The target is a DUF424 family protein from Candidatus Aenigmatarchaeota archaeon.

Target sequence: MPVVLDMPSNKFWSKVVKTKFDVLVAICDENIVGKEIEIERGFKVVASERFYKEKLINEEEAIELMKEATIGNLLGENIVKLAIEKNIISPEGVILIGEIPHAQFVKI

Starting nanobody, numbered sequentially: QVQLVESGGGLVQAGGSLRLSCAASGFTSRLDIMAWFRRAPGKEREFVAYIFDFDGLTEYTDSVKGRFTISRDHAKNTVSLQMNSLRPEDTAVYYCAKSLGITPLAYAYWGQGTRVTVSA

Co-folded model of the target and the binder:
């Protein structure tokens, strides 16, 4: 097993919403929040700070949140790749918003 | 399967108010994100407001903040847009939309629109 010296860990903006029955986690790659995303010519949306930006977390924290949550909303290449690697979502459930991967999960 | 039908549009003088309503039929959930968009003559479709009933989060485009209020009655499967202090630049066809999944960034279902004309 090759030894890799401290690789930079991805960071993510996260927001956790708890209700009586659910824990929803919204996680977005750090570099996407607040930016315009053109999903069609002339039609732009913004990755809302109010929806995602509560706490900056690392990969280990993101994995724990996704495993504990009952509902997940994931936006960005890095968080979606991480969730696939950890078998939290399947690649077939990924869509593109513009060029940015998005996935969700709901655990019963 | 999901159908969205807007109503409440009309002609109103600047400074007036209108309340738009969107009736949803078919499957709906409090995990849905419901939104209003608008298209002014000669312009591209633009975001107006969304509501995520799950936690009560609302968000508005800057030009309508403080004047418009989005609300949802999940039991009646309706979403409303209260528009106060209307201006001529609010003239547009207003569309109700429902998200593709749990995101305010993608909408899969659209109504046919209701026309709002604000005269000077």
């Amino acid at each position: 097993m090759p030894v890799v010296l401290d690789m930079p860990s991805n960071k993510f903006w996260s927001k956790v919403v708890k209700t009586k029955f659910d824990v929803l986690v919204a996680i977005c790659d750090e570099n996407i929040v607040g930016k315009e995303i053109e999903i069609e010519r002339g039609f732009k949306v913004v990755a809302s700070e109010r929806f995602y930006k509560e706490k900056l977390i690392n990969e280990e924290e993101a994995i724990e949140l996704m495993k504990e949550a009952t509902i997940g909303n994931l936006l960005g290449e890095n968080i979606v790749k991480l969730a696939i690697e950890k078998n939290i979502i399947s690649p077939e459930g990924v869509i593109l918003i513009g060029e940015i991967p998005h996935a969700q999960f709901v655990k019963i | 399967q999901v159908q969205l039908v807007e109503s409440g549009g009309g002609l109103v003088q600047a400074g007036g108010s209108l309340r738009l309503s969107c009736a949803a039929s078919g499957f709906t959930s409090r995990l849905d994100i419901m939104a209003w968009f608008r298209r002014a003559p000669g312009k591209e479709r633009e975001f107006v407001a969304y509501i995520f009933d799950f936690d009560g989060l609302t968000e508005y485009t800057d030009s309508v903040k403080g004047r418009f209020t989005i609300s949802r009655d999940h039991a009646k499967n309706t979403v409303s847009l209260q528009m106060n202090s209307l201006r001529p630049e609010d003239t547009a066809v207003y569309y109700c939309a429902k998200s593709l999944g749990i995101t305010p960034l993608a909408y899969a279902y659209w109504g046919q629109g209701t026309r709002v004309t604000v005269s000077a």

All structures and binding effects described here are computed predictions, not measurements.

The first design carries p.Arg30Ile + p.Leu57Ile + p.Leu105Arg. In the starting binder, Arg30 grazes target Thr19, Leu57 rests on target Arg50 and Phe51, and Leu105 in CDR3 sits among target Val45, Val46, Ala47, Leu75 and Ile97. As modelled, the combination is a large loss for binding. No reliable bound arrangement emerges. A charge among nonpolar side chains at position 105 is a plausible cause, although that mutation is not tested alone.

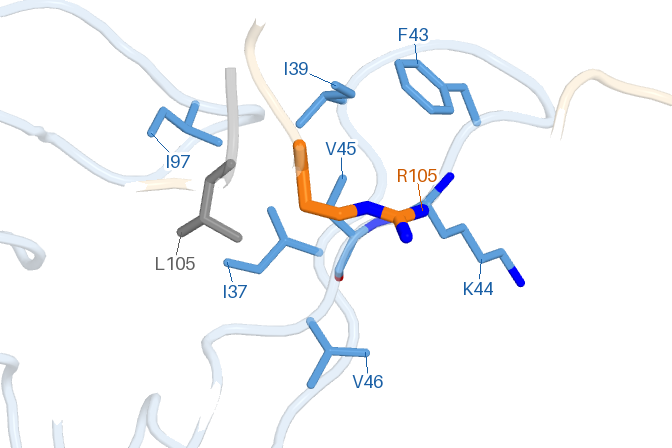
Binder p.Leu105Arg is overlaid on the earlier pose, with the old side chain gray, the new one orange, and target residues including Val45, Val46 and Ile97 blue. In every panel, a dashed line is a polar contact in that particular model; the description keeps to bonds found in a majority of the models.

Again from the starting sequence, p.Phe54Tyr + p.Leu57Phe + p.Pro104Glu alters two loops. Binder Phe54 in CDR2 touches target Val17, Thr19, Asp22, Leu24 and Ile71, while binder Leu57 and Pro104 share target Phe51. Predicted binding with these mutations worsens sharply. The binder cannot be placed with confidence. Adding a hydroxyl and a carboxylate to largely nonpolar contacts may be costly, but the individual effects cannot be separated.

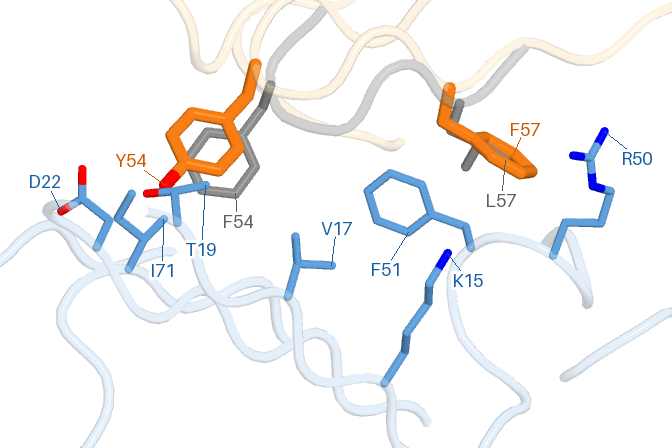
Binder p.Phe54Tyr + p.Leu57Phe is overlaid on the earlier pose near target Val17, Thr19, Arg50 and Phe51.

On its own, p.Leu57Ile reshapes the CDR2 side chain lying against target Arg50 and Phe51. Compared with the working design, still the starting nanobody, it is predicted to reduce affinity. Ile57 keeps the arginine contact but loses the phenylalanine, suggesting that branching closer to the backbone spoils the fit to the ring.

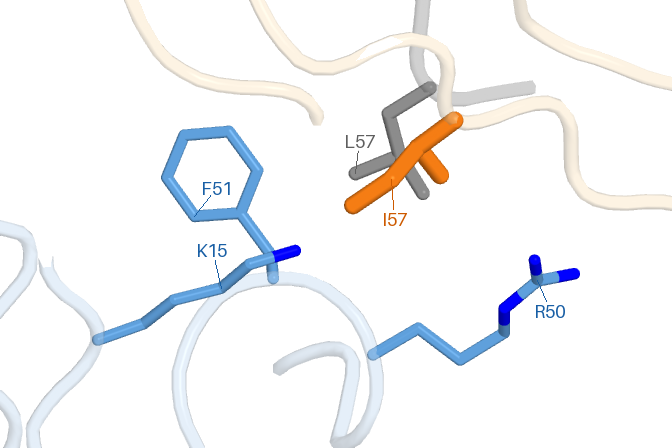
Binder p.Leu57Ile is shown with target Lys15, Arg50 and Phe51.

The next design is p.Ile33Phe + p.Phe54Leu + p.Ala106Leu. Binder Ile33 in CDR1 touches target Phe51, Phe54 covers the patch around target Leu24, and Ala106 in CDR3 meets target Ile97. By the model's reckoning, this variant is a stronger binder, and it becomes the working design.

Phe33 stays against target Phe51, Leu54 retains target Val17, Thr19 and Leu24, and Leu106 brushes target Ile95 and Ile97. Among other shifts, binder Tyr50 gains a hydrogen bond to target Ser48 and binder Ile102 reaches target Ile71, while binder Leu100 leaves target Ile95. Aromatic pairing at position 33 may help, but this comparison supports only the three mutations together.

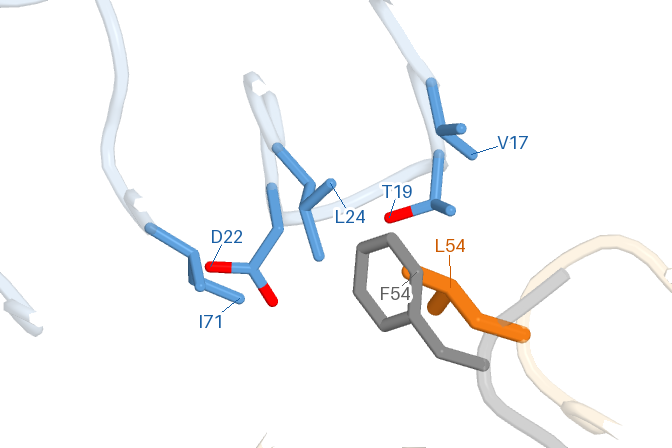
Binder p.Phe54Leu is shown with target Val17, Thr19, Asp22, Leu24 and Ile71.

The mutation p.Asp55Asn neutralizes a CDR2 residue that forms a salt bridge with target Lys15 and touches target Val17. In the modelled complex, it is a strongly affinity-reducing change. No dependable pose is found. Asparagine is nearly the same shape as aspartate, so the carboxylate appears to matter, and Asp55 stays.

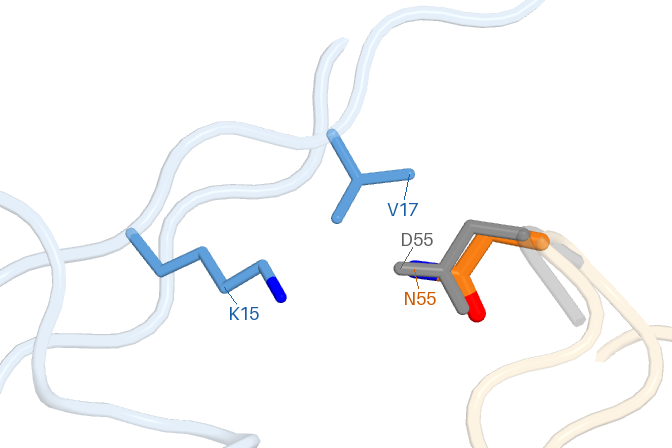
Binder p.Asp55Asn is shown beside target Lys15 and Val17.

Nearby, p.Asp53Asn makes the same substitution at a CDR2 residue with no persistent target contact. Here the mutation raises predicted binding and is carried forward. Asn53 also stays off the target. Binder Arg30 gains a salt bridge to target Asp22, while binder Thr58 loses its backbone hydrogen bond to target Arg50 and binder Thr103 leaves target Gln104. The benefit is presumably indirect, through loop shape or overall charge.

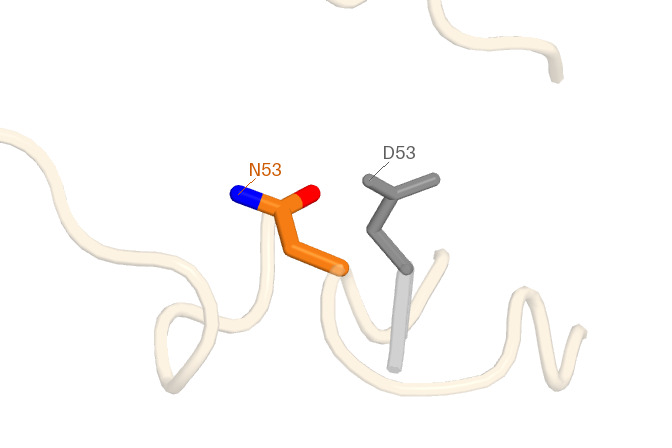
Binder p.Asp53Asn is shown with no target residue close enough to draw.

In this new background, p.Asp55Asn is tried again. Binder Asp55 now touches target Val17 without a steady salt bridge. On the predictions, the mutation is a large loss for binding. Asn55 keeps that contact, and binder Thr58 regains its hydrogen bond, so the contacts do not explain the result. Longer-range attraction or a role in shaping CDR2 could account for both results at this position.

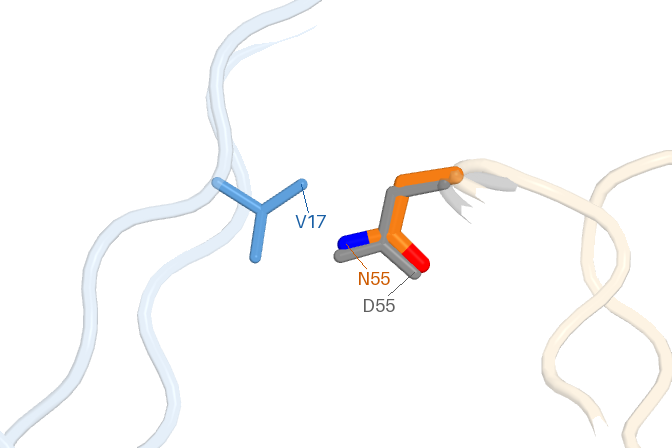
Binder p.Asp55Asn is shown beside target Val17.

With p.Leu105Val, the binder shortens a side chain now nestled against target Val45, Ala47, Leu75 and Ile97. Computed binding worsens relative to the working design. Val105 reaches only Val45 and Ile97 of that group, and binder Ile102 loses target Ile71. Leucine's length seems necessary to fill this hydrophobic site.

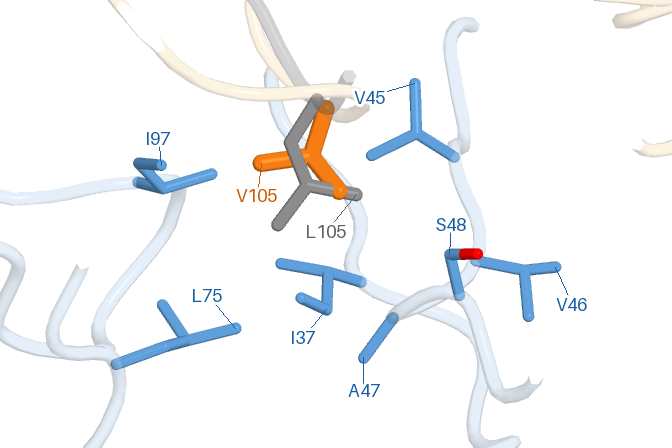
Binder p.Leu105Val is shown among target residues including Val45, Ala47, Leu75 and Ile97.

The mutation p.Glu59Tyr replaces a CDR2 glutamate that hydrogen-bonds to target Ser48 and lies against target Arg50. Compared with the working design, it is predicted to reduce affinity greatly. Tyr59 touches both residues and adds target Val46, but the hydrogen bond disappears. The added surface probably cannot replace a polar bond and a negative charge near arginine.

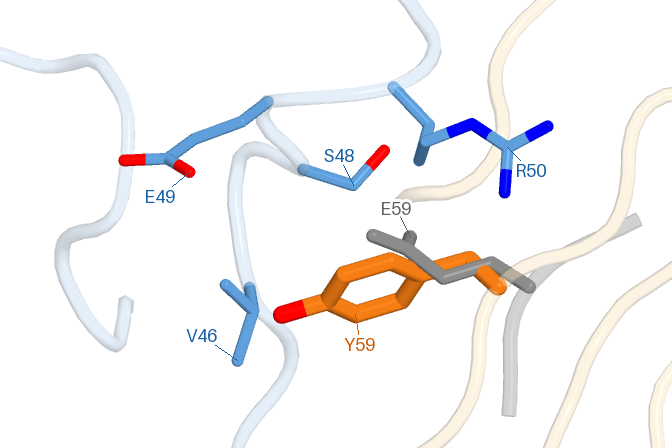
Binder p.Glu59Tyr is shown with target Val46, Ser48, Glu49 and Arg50.

In CDR3, p.Pro104Trp exchanges a compact residue resting on target Phe51 for a large aromatic one. By the model's reckoning, the variant is a much weaker binder than the working design. Trp104 nevertheless spreads over target Val45, Val46, Ala47, Ser48, Phe51 and Tyr52. Crowding, or loss of proline's restraint on the loop, may outweigh the wider contact.

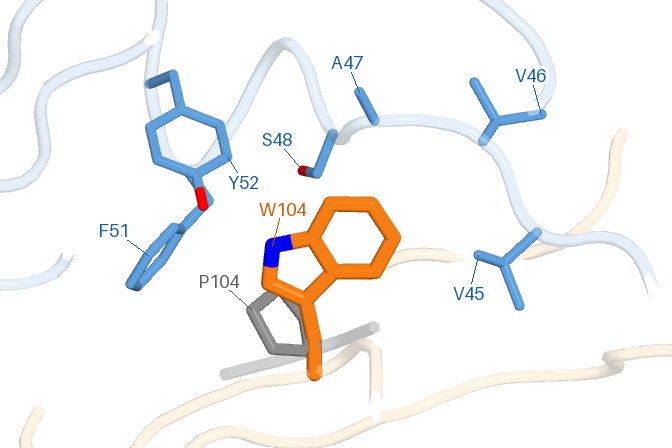
Binder p.Pro104Trp is shown with target Val45 through Ser48, Phe51 and Tyr52.

The design p.Tyr50Leu changes a CDR2 tyrosine that leans on target Ser48 and hydrogen-bonds to it. For the binder in the computed complex, this is a strongly affinity-reducing change. Leu50 makes no lasting target contact, and binder Leu57 slips off target Phe51. Tyrosine likely supplies both reach and a hydroxyl, and may also support its neighbors.

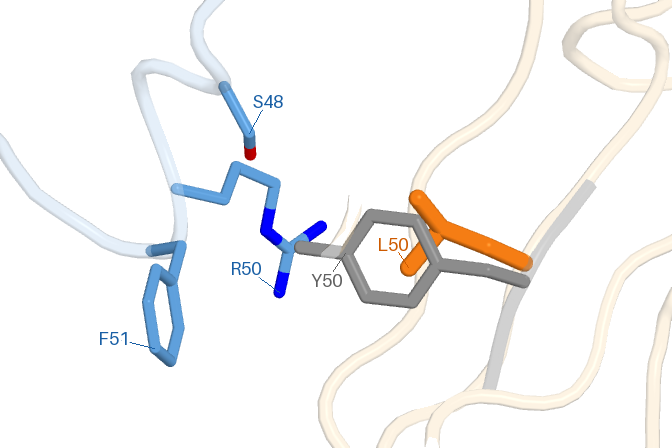
Binder p.Tyr50Leu is shown with target Ser48, Arg50 and Phe51.

The reversion p.Phe33Ile restores the original residue where binder Phe33 meets target Phe51. Here the mutation lowers predicted binding substantially. Ile33 still touches the target ring, but binder Ile102 loses target Ile71. This comparison isolates the value of Phe33, whose broad aromatic face may fit better and help position CDR3.

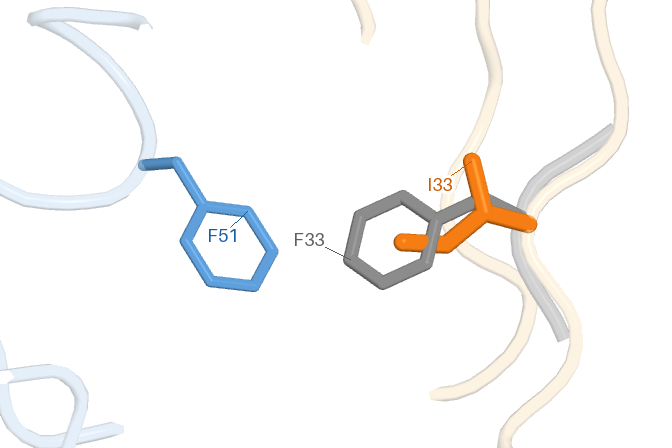
Binder p.Phe33Ile is shown beside target Phe51.

The combination p.Ile102Val + p.Leu105Ala + p.Leu106Ala trims CDR3. Binder Ile102 touches target Ile71 and Gln104 and makes backbone hydrogen bonds to target Asn73 and Gln104. Both leucines touch target Ile97, with Leu105 also reaching target Val45, Ala47 and Leu75. As modelled, the trimming is a large loss for binding.

Val102 keeps the hydrogen bonds and its contact with target Ile71, but Ala105 retains only target Ile97, which Ala106 scarcely reaches. Backbone bonding apparently cannot compensate for the combined loss of hydrophobic packing.

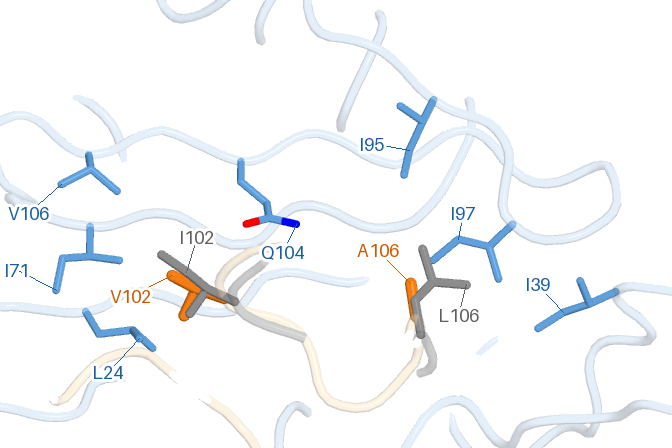
Binder p.Ile102Val + p.Leu106Ala is shown with target residues including Ile71, Ile95, Ile97 and Gln104.

Alone, p.Leu57Phe puts a ring where leucine meets target Arg50 and Phe51. Predicted binding with this mutation worsens. Phe57 keeps both partners, yet binder Tyr50 loses its hydrogen bond to target Ser48, binder Phe52 leaves target Phe51, and binder Leu31 leaves target Ile71. The ring may displace its neighbors. Together with the isoleucine result, this suggests a preference for leucine's particular shape.

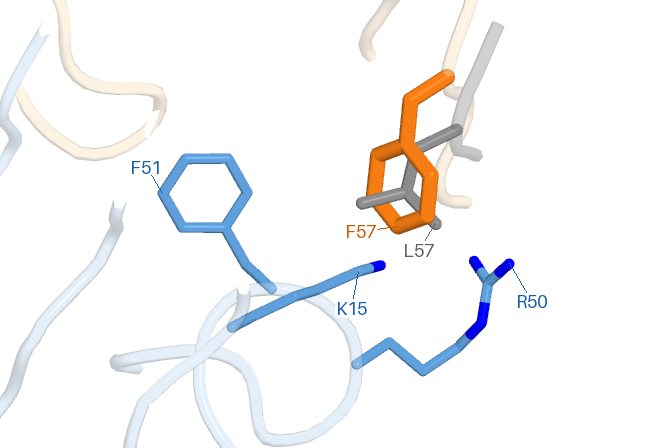
Binder p.Leu57Phe is shown with target Lys15, Arg50 and Phe51.

The mutation p.Ala108Gly removes a methyl group from a CDR3 residue that has no regular target partner. Compared with the working design, it is predicted to enhance affinity, and it is retained. Gly108 has no partner either, and the unchanged contacts offer no explanation. Glycine's backbone freedom might let the loop settle more easily.

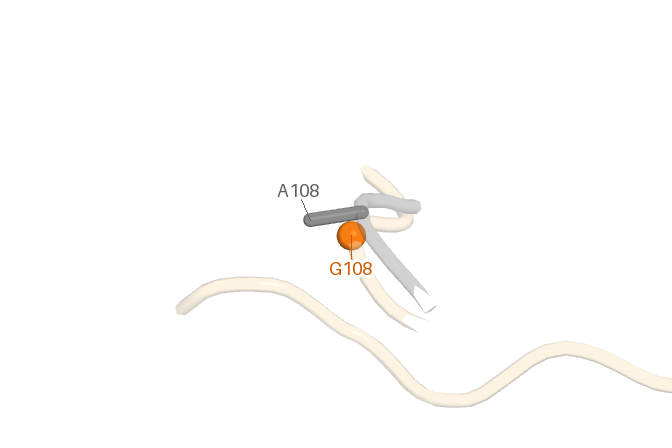
Binder p.Ala108Gly is shown with no target residue close enough to draw.

The reversion p.Leu106Ala shortens the binder side chain lying on target Ile97. By the model's reckoning, the variant is a weaker binder than the working design. Ala106 makes no sustained target contact, and binder Ile102 loses target Ile71. Leucine probably extends the hydrophobic contact and helps hold CDR3 in place.

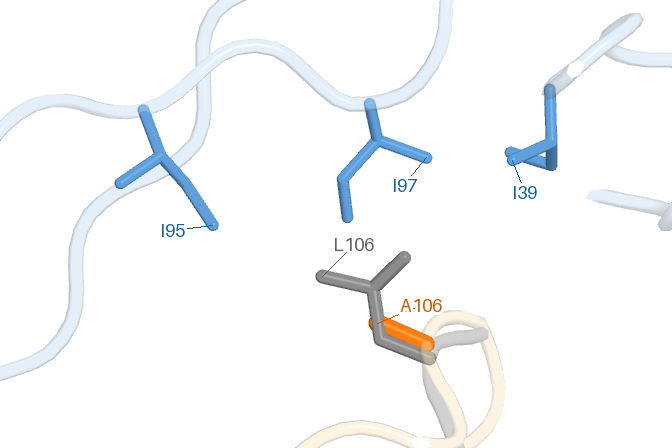
Binder p.Leu106Ala is shown with target Ile39, Ile95 and Ile97.

The design p.Phe33Ile + p.Leu54Phe + p.Leu106Ala reverts three binder residues together. Beforehand, Phe33 touches target Phe51, Leu54 touches target Thr19 and Leu24, and Leu106 touches target Ile97. In the predicted complex, this is a strongly affinity-reducing change. Phe54 regains its broad patch and Ile33 keeps its partner, but Ala106 only skims target Ile97, and binder Ile102 again loses target Ile71. The result agrees with the single reversions at 33 and 106, leaving the separate contribution of Leu54 unknown.

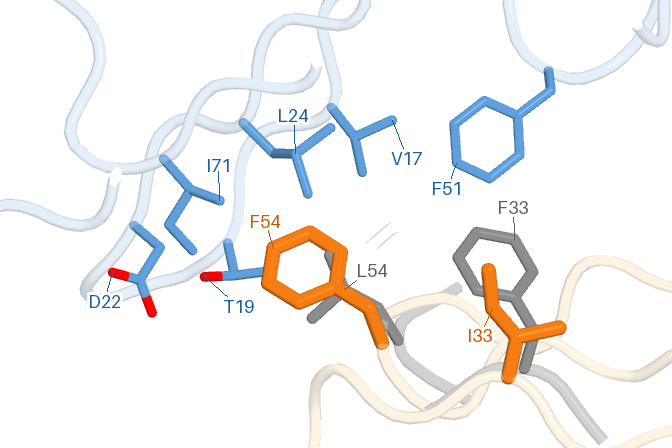
Binder p.Leu54Phe + p.Phe33Ile is shown with target Val17, Thr19, Asp22, Leu24, Phe51 and Ile71.

The best design overall carries p.Ile33Phe + p.Asp53Asn + p.Phe54Leu + p.Ala106Leu + p.Ala108Gly. It is predicted to bind far better than the starting nanobody, and its interface is modelled with confidence.

Final sequence: QVQLVESGGGLVQAGGSLRLSCAASGFTSRLDFMAWFRRAPGKEREFVAYIFNLDGLTEYTDSVKGRFTISRDHAKNTVSLQMNSLRPEDTAVYYCAKSLGITPLLYGYWGQGTRVTVSA

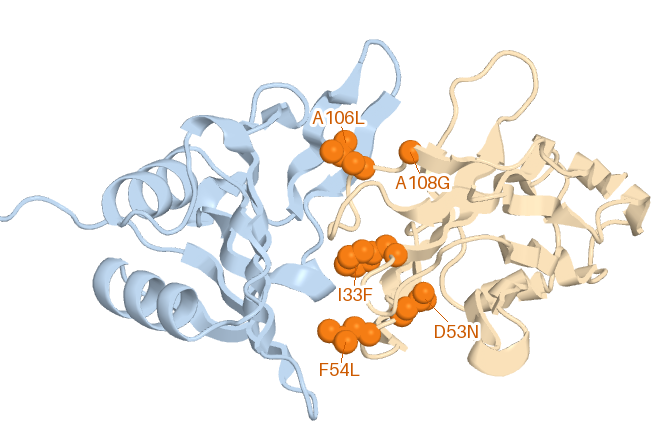
The whole final complex is shown with the target pale blue, the binder pale orange, and side chains that differ from the start as orange spheres.

Against this target, the predictions favor closely fitted hydrophobic side chains in two regions. Around target Phe51, they prefer a binder with aromatic Phe33, Leu57 and compact Pro104, alongside the untested Phe52. In CDR3, they prefer full-length leucines: Leu105 against target Val45, Ala47, Leu75 and Ile97, and Leu106 against target Ile97. Binder Ile102 adds packing on target Ile71 and backbone hydrogen bonds to target Asn73 and Gln104, while binder Leu54 covers target Thr19 and Leu24.

The favored polar residues on the binder are Tyr50 and Glu59, both hydrogen-bonded to target Ser48, and a charged Asp55. Binder Arg30 also pairs with target Asp22. Away from direct contact, the predictions prefer Asn53 and Gly108 in the binder's loops. They disfavor shortening the leucines at 105 and 106, neutralizing position 55, removing either hydrogen bond to target Ser48, and placing bulky rings at 57, 59 or 104, even when a ring touches more of the target.